The target is the arsenical resistance operon trans-acting repressor ArsD, from Eubacterium.

Target sequence: MHHIEIFDPDIQCYAGECEPMGNKEYMRITTMVENLKIAGKDIIRYNPMQEPSLYKEMPEIQQLMDEKGIAALPAVMLDGKIVKSGEYPSNKELLDWSGLSQEELVKTIMQKKMSNCKCGNDLDCCC

Starting minibinder sequence: SEIARRDYRIGEEKYREVLRIVRAGGPTAVEEIKRVLLEMLREVRAPTAKKMVRVMIELLDEGNLDLMVEYMRQYLEIARRAAQ

Computed backbone of the complex, before any changes:
Amino acid sequence: MHHIEIFDPDIQCYAGECEPMGNKEYMRITTMVENLKIAGKDIIRYNPMQEPSLYKEMPEIQQLMDEKGIAALPAVMLDGKIVKSGEYPSNKELLDWSGLSQEELVKTIMQKKMSNCKCGNDLDCCC
Amino acid sequence: SEIARRDYRIGEEKYREVLRIVRAGGPTAVEEIKRVLLEMLREVRAPTAKKMVRVMIELLDEGNLDLMVEYMRQYLEIARRAAQ
């Protein structure tokens, strides 16, 4: 099982850095990470406002930011190695790194959402 | 049951429409698909079917079109079995 770490940028809307497309990407990745966690995958996100020491003290991130500046983030580490920088990963990349097919992930989501039904996943269920 | 057969036919029709929109692409595809899903939400009758259509809409709104399409495909397998 791979260990996936996503280093979010410092996303602030005060200076007009929040683009509509950027908001869509943020929502997509947030949902995808949550779904992968539900599927039992080892994935975590960091926020520089909540984990400032991690961003300042981790050499791989500091070197990347020294080379690219703010364009370095978001960054993705896979098993402690930088594998993507400057944009969020695609759903395909996340599935590939996690060792899941799209079909398997959706089956897990569907089963989890229907777990409150005593009758299972049948459409005739009381939920 | 009659409700299950009706709900399956509705879902099959809406899924074909979603796939046509995805294949055509374009800047309005997501908005068009949302209208299809909202129609589906109103038309299906089984409470579990309505719950599942709401999940499709959530996945779409969250920017996960690819997951939504696969969710809809798996929904149809369940709906088909219920209609038999």

All structures and binding outcomes here are computational predictions, and none has been measured.

The first design makes the edit P47→R in helix 3 of the binder, where the proline has no lasting contact with the target. Predicted binding is essentially unchanged. The arginine finds no steady partner either, which probably explains why it adds nothing, and P47 stays.

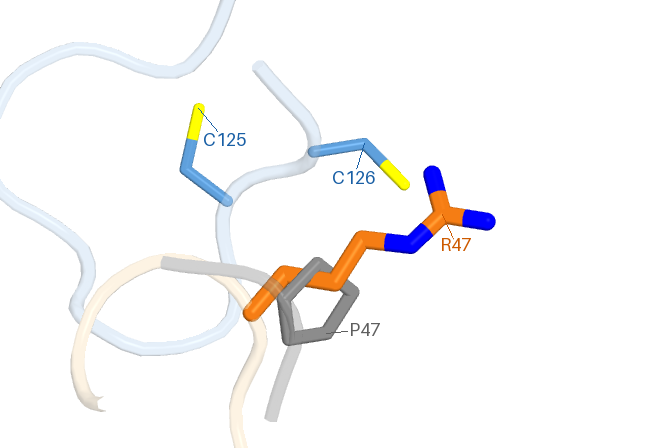
P47→R near target C125 and C126, with the old side chain in gray, the new one in orange and target residues in blue. These views use one predicted model apiece and draw its polar contacts as dashes; the text counts only contacts that most of the models share.

One turn along the same helix, K51→Y replaces a lysine that also lacks a steady partner. This design is predicted to bind more tightly and becomes the best design so far. The tyrosine lies against target K113, M114, C117, C126 and C127 and hydrogen bonds to the K113 backbone. Covering this largely nonpolar patch with a ring seems to outweigh the loss of a hydrogen bond between binder T48 and the backbone of target C125.

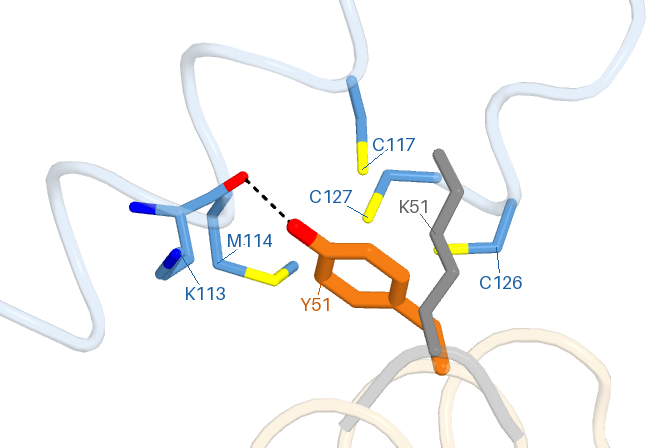
K51→Y with target K113, M114, C117, C126 and C127.

In helix 4, Q74→D changes a glutamine that hydrogen bonds to the backbone of target E103 and rests on V106 and M110. The calculation strongly disfavors the edit, so Q74 remains. No reliable bound arrangement emerges. Aspartate is shorter, cannot donate a side-chain hydrogen bond and would bring negative charge to a hydrophobic surface beside an acidic residue, any of which could be responsible.

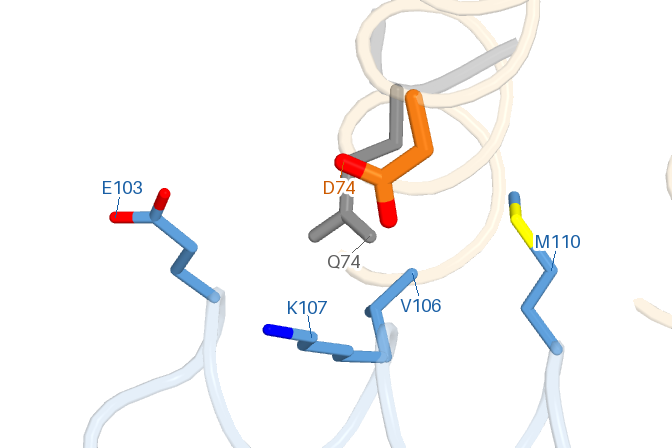
Q74→D laid onto the earlier design's pose, with target E103, V106, K107 and M110.

The edit N64→Q lengthens a residue in the loop between helices 3 and 4, where the asparagine hydrogen bonds to target N91. Tighter binding is predicted, and the edit is carried forward. Glutamine keeps that partner, adds hydrogen bonds to target T31 and the R28 backbone, and leans against R28. The extra methylene apparently lets the amide bridge two parts of the target, although binder D66 loses its own bond to N91.

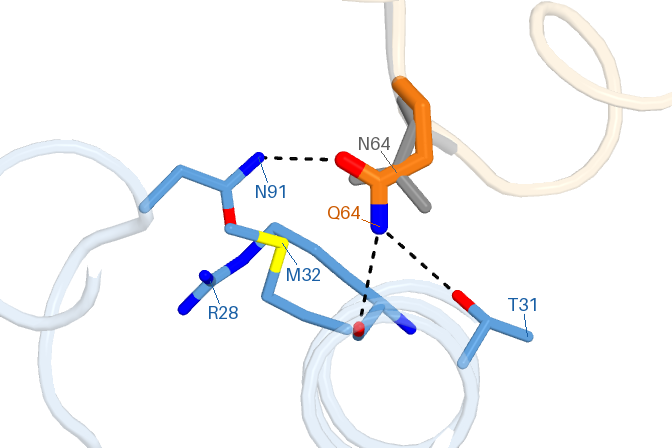
N64→Q with target R28, T31, M32 and N91.

Next comes E70→H in helix 4. The glutamate lies against target Q102, E103 and V106, with its negative charge close to that of E103. The design is predicted to bind far more weakly and is set aside. It cannot be placed on the target with confidence, so there are no new contacts to explain the result. Perhaps the fit of the slender glutamate matters more than the nearby like charge.

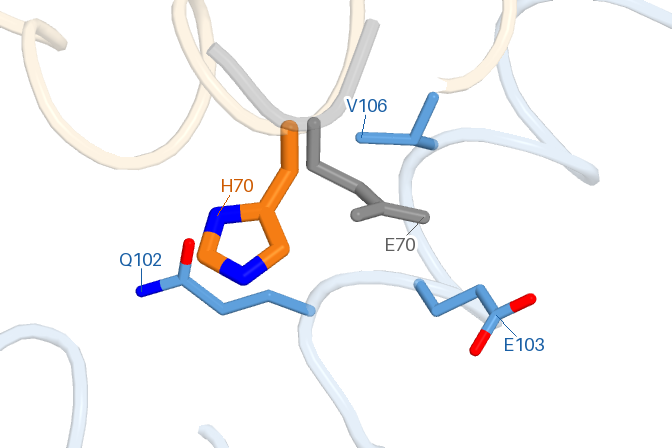
E70→H with target Q102, E103 and V106.

One design combines Y51→A in helix 3 with Q74→M and I78→S in helix 4. Binder Y51 contacts target K113, M114 and C117; Q74 bonds to the target's E103 backbone and touches V106, K107 and M110; I78 only grazes target M110. The combination is strongly disfavored, and none of it is kept. The prediction gives no dependable complex. Losing both the ring and the glutamine's hydrogen bond is a plausible cause, but the three effects cannot be separated.

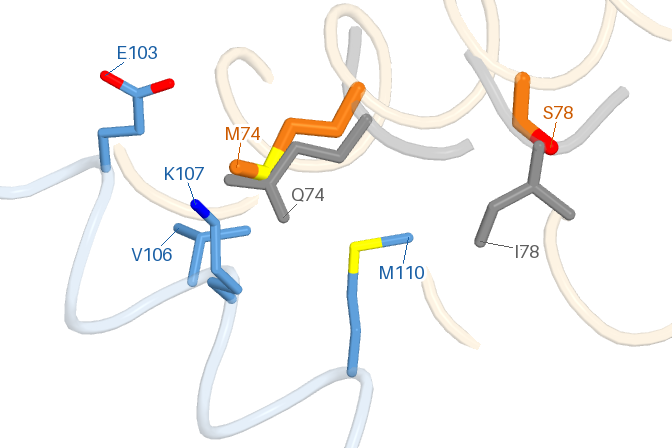
Q74→M and I78→S with target E103, V106, K107 and M110.

Near the start of helix 4, D66→Q replaces an aspartate that at this stage just brushes target Q102. The calculation sees little difference, and D66 stays. The new residue makes a backbone hydrogen bond to Q102, a kind of contact that seems to offer little here.

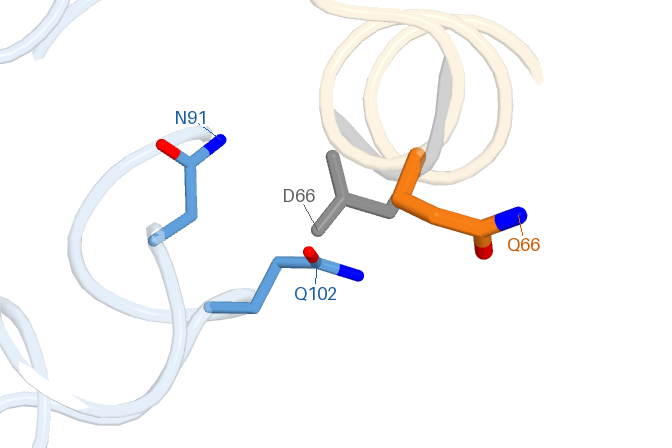
D66→Q with target N91 and Q102.

The edit G63→Q gives a side chain to a loop glycine in faint contact with target R28. Predicted binding is much weaker, so the glycine is retained. The glutamine reaches target K24 and R28, and binder Y71 picks up target I109, but binder Y51, M52 and E62 lose their packing against target K113, M110 and T31, respectively. A side chain here may distort the loop or shift the whole binder, gaining local contacts at the expense of others.

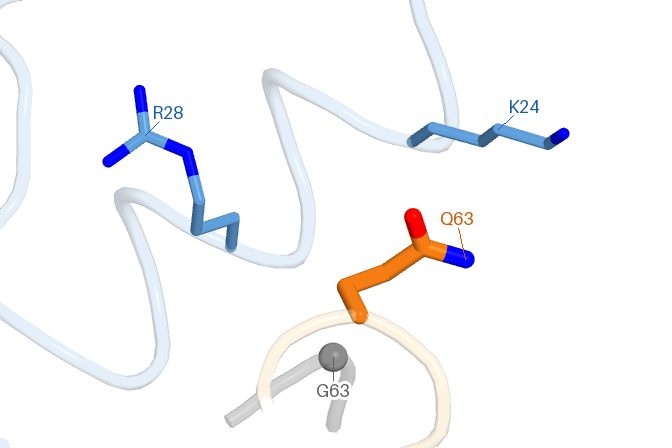
G63→Q with target K24 and R28.

In helix 3, T48→A trims a threonine that lightly touches target M114. The design is predicted to bind about as well as the best design so far and is not adopted. Alanine settles against target L123, probably trading one minor contact for another.

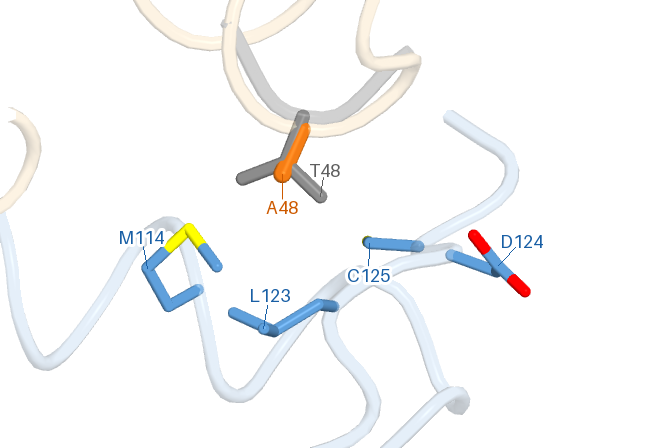
T48→A with target M114, L123, D124 and C125.

Y51→F removes the hydroxyl from the tyrosine that bonds to the target's K113 backbone and rests on K113, M114 and C117. The calculation favors this edit, and it joins the best design so far. Phenylalanine stays against K113 and M114 without the hydrogen bond, while binder D66 regains its bond to target N91. This suggests that the ring is the useful part of the tyrosine.

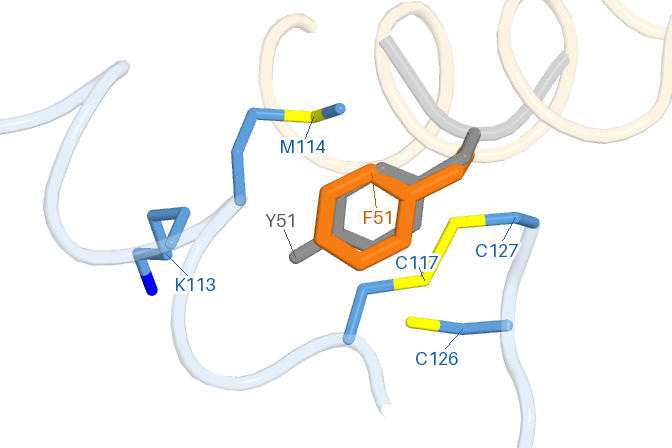
Y51→F with target K113, M114, C117, C126 and C127.

The same substitution in helix 4, Y71→F, alters a ring lying on target V106 and M110. Predicted binding holds level, and Y71 stays. Phenylalanine keeps both contacts, so the hydroxyl appears dispensable. Elsewhere, target M114 exchanges its contact with binder F51 for one with M52.

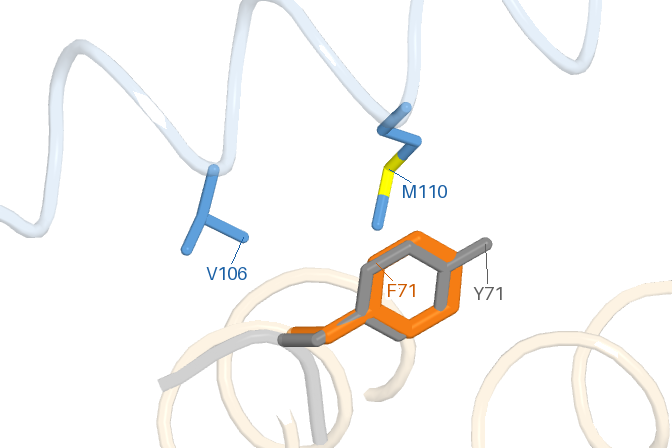
Y71→F with target V106 and M110.

At the end of helix 3, E62→V replaces a glutamate that sits against target T31. The design is predicted to bind far more weakly and is dropped. With no trustworthy model of the complex, the cause is uncertain. Valine branches close to the backbone and may fit poorly where the helix turns into the loop.

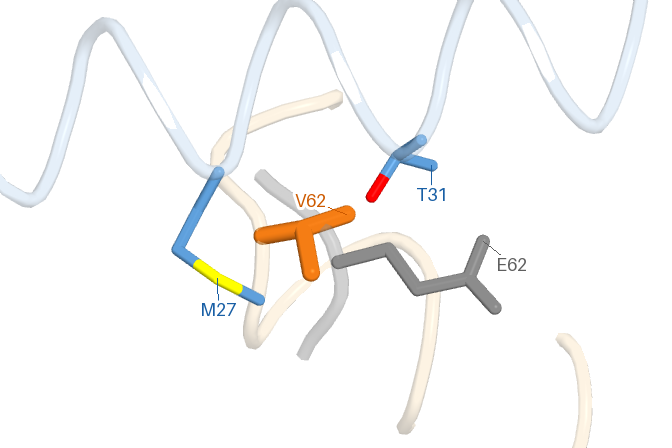
E62→V with target M27 and T31.

Another design joins P47→R and T48→D in helix 3 with M72→F in helix 4. Beforehand, P47 skims target C126 and C127, T48 rests on target M114, and M72 has no steady target contact. The calculation disfavors the set, and it is not kept. R47 only brushes target L123 and D124, D48 has little contact with M114, and target M110 loses binder M52 while gaining I78. A charge beside M114 could be unhelpful, but no single edit can be blamed.

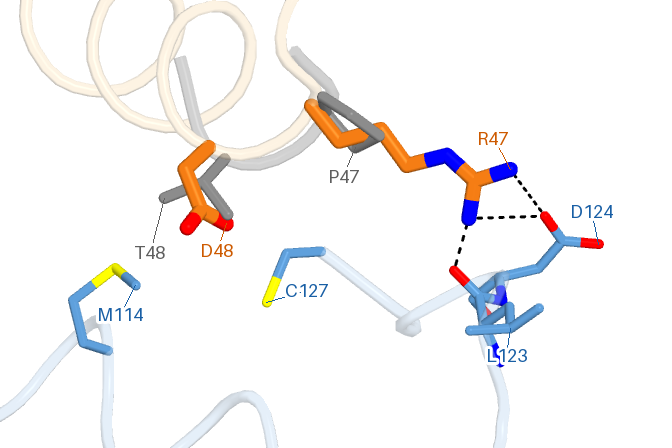
T48→D and P47→R with target M114, L123, D124 and C127.

D66→T changes the helix 4 aspartate, which now hydrogen bonds to target N91. Weaker binding is predicted, so D66 remains. Threonine bonds to target Q102 instead. Losing N91 may matter, as may threonine's poorer fit in a helix; the neutral glutamine edit involves no branching near the backbone and a design already lacking this N91 bond.

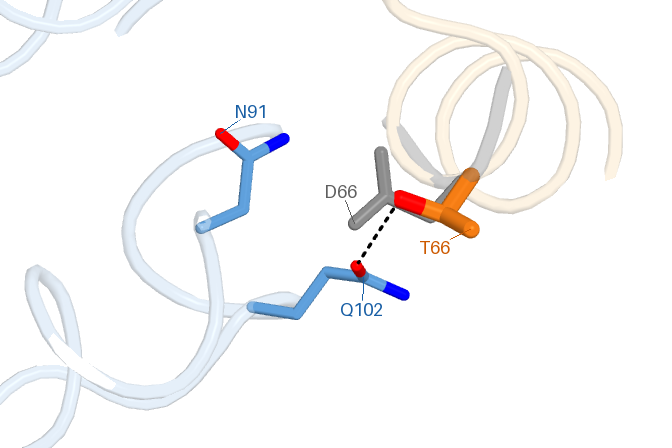
D66→T with target N91 and Q102.

Q74→Y puts a ring in place of the glutamine that bonds to the target's E103 backbone and lies across V106, K107 and M110. The edit is heavily disfavored by the calculation and is discarded. No convincing complex is predicted. Tyrosine may be too bulky, and together with the aspartate result this suggests a site suited to glutamine's length and neutral amide.

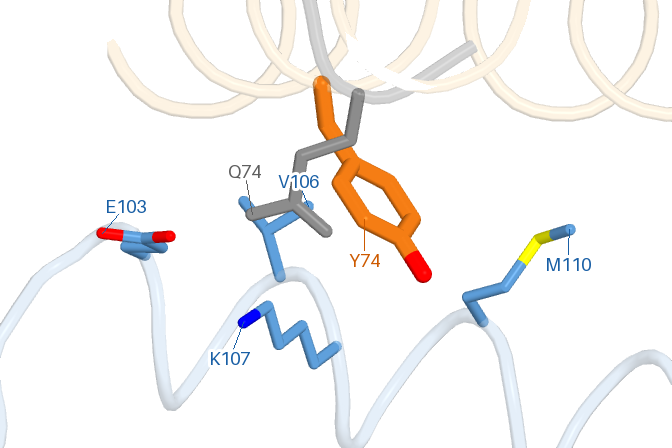
Q74→Y with target E103, V106, K107 and M110.

In helix 3, E58→D shortens the glutamate that forms a salt bridge with target K113. This design is predicted to bind more weakly, and E58 stays. Aspartate has no steady target contact, and binder D66 also loses its bond to target N91. The charge is the same, so the likely problem is reach.

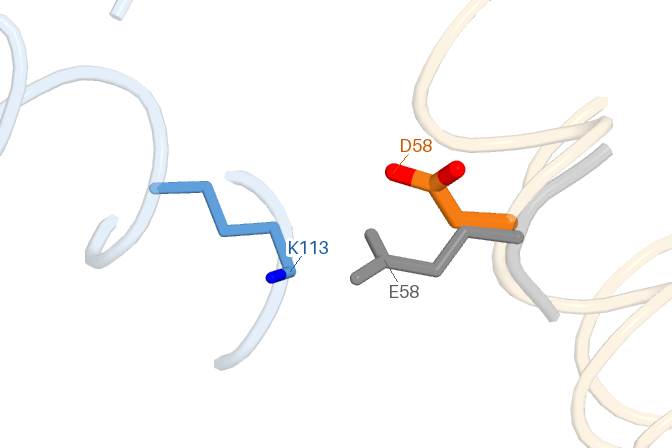
E58→D with target K113.

The edits R45→E, T48→V and Y71→F come together. Binder R45, in a loop, has no steady target contact, T48 touches target M114, and Y71 lies on target V106 and M110. The combination is predicted to bind more tightly and becomes the best design so far. E45 still has no steady partner, V48 meets target C127, F71 keeps the tyrosine's contacts, and binder M52 gains target M114. Since Y71→F alone makes little difference, nonpolar packing at 48 or the charge reversal at 45 may contribute, but neither is isolated.

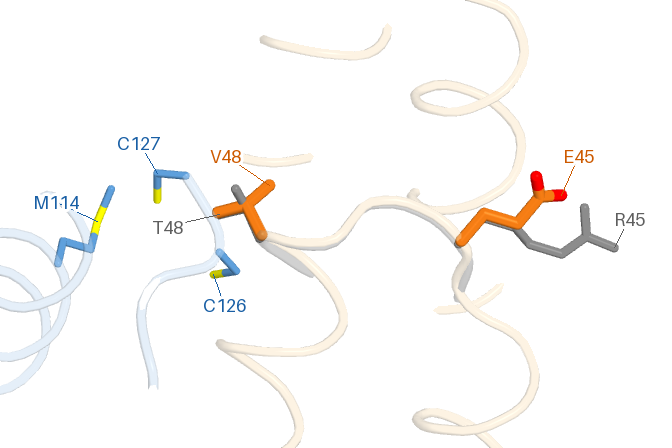
T48→V and R45→E with target M114, C126 and C127.

F71→Y restores the hydroxyl to the ring resting on target V106 and M110. The calculation has no clear preference, so F71 is retained. Tyrosine makes the same contacts, supporting the view that either ring serves here.

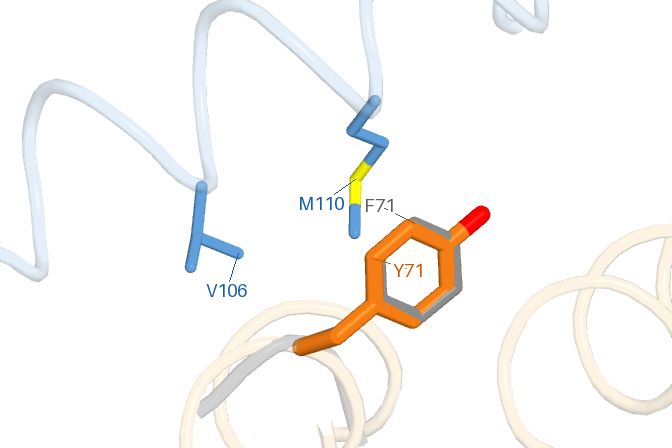
F71→Y with target V106 and M110.

F51→H exchanges the helix 3 ring that now contacts target K113, C117 and C126. Binding is predicted to weaken, and F51 stays. Histidine bonds to the K113 backbone but keeps only the packing against C117, and binder D66 loses its bond to target N91. As the comparison with tyrosine also implies, nonpolar coverage seems worth more here than a hydrogen bond.

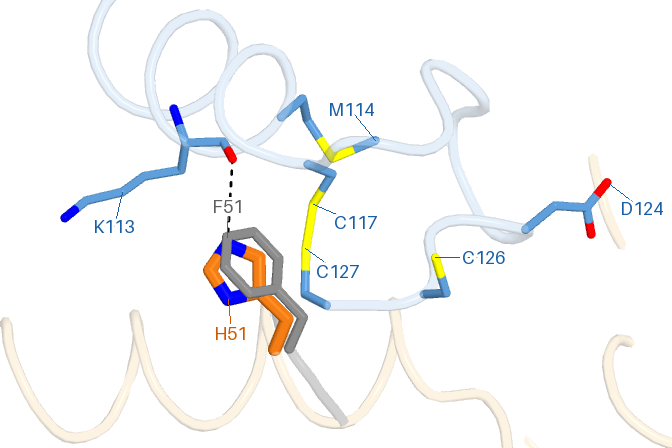
F51→H with target K113, M114, C117, D124, C126 and C127.

The best design overall carries R45→E, T48→V, K51→F, N64→Q and Y71→F. It is predicted to bind far more tightly than the starting design, and its interface is modelled with confidence.

Final sequence: SEIARRDYRIGEEKYREVLRIVRAGGPTAVEEIKRVLLEMLREVEAPVAKFMVRVMIELLDEGQLDLMVEFMRQYLEIARRAAQ

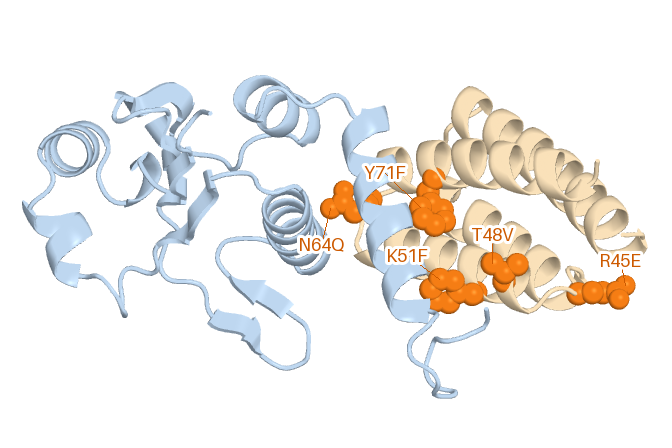
The whole final complex, with the target in pale blue, the binder in pale orange and side chains that differ from the start as orange spheres.

Against ArsD, the predictions favor a binder that covers the nonpolar surface running from target V106 through M110 and M114 to the terminal cysteines. Binder position 51 does best with a hydrophobic ring, phenylalanine coming ahead of tyrosine, histidine and lysine, while position 71 accepts phenylalanine or tyrosine. Binder M52, V55 and L67 add packing in the model, though they are untested, and P47 and V48 occupy a more tolerant edge.

Around this surface, the predictions favor polar binder side chains of the proper length: glutamine at 64 to bridge target R28, T31 and N91, glutamine at 74 to reach the target backbone at E103 and K107, and glutamate at 58 to pair with target K113. They also favor keeping binder E62, G63 and E70, the last despite its nearness to target E103. The edits they argue against are shortening 58, placing valine at 62 or threonine at 66, filling the loop at 63 with glutamine, putting histidine at 70, and replacing the amide at 74 with a short acid or a bulky ring.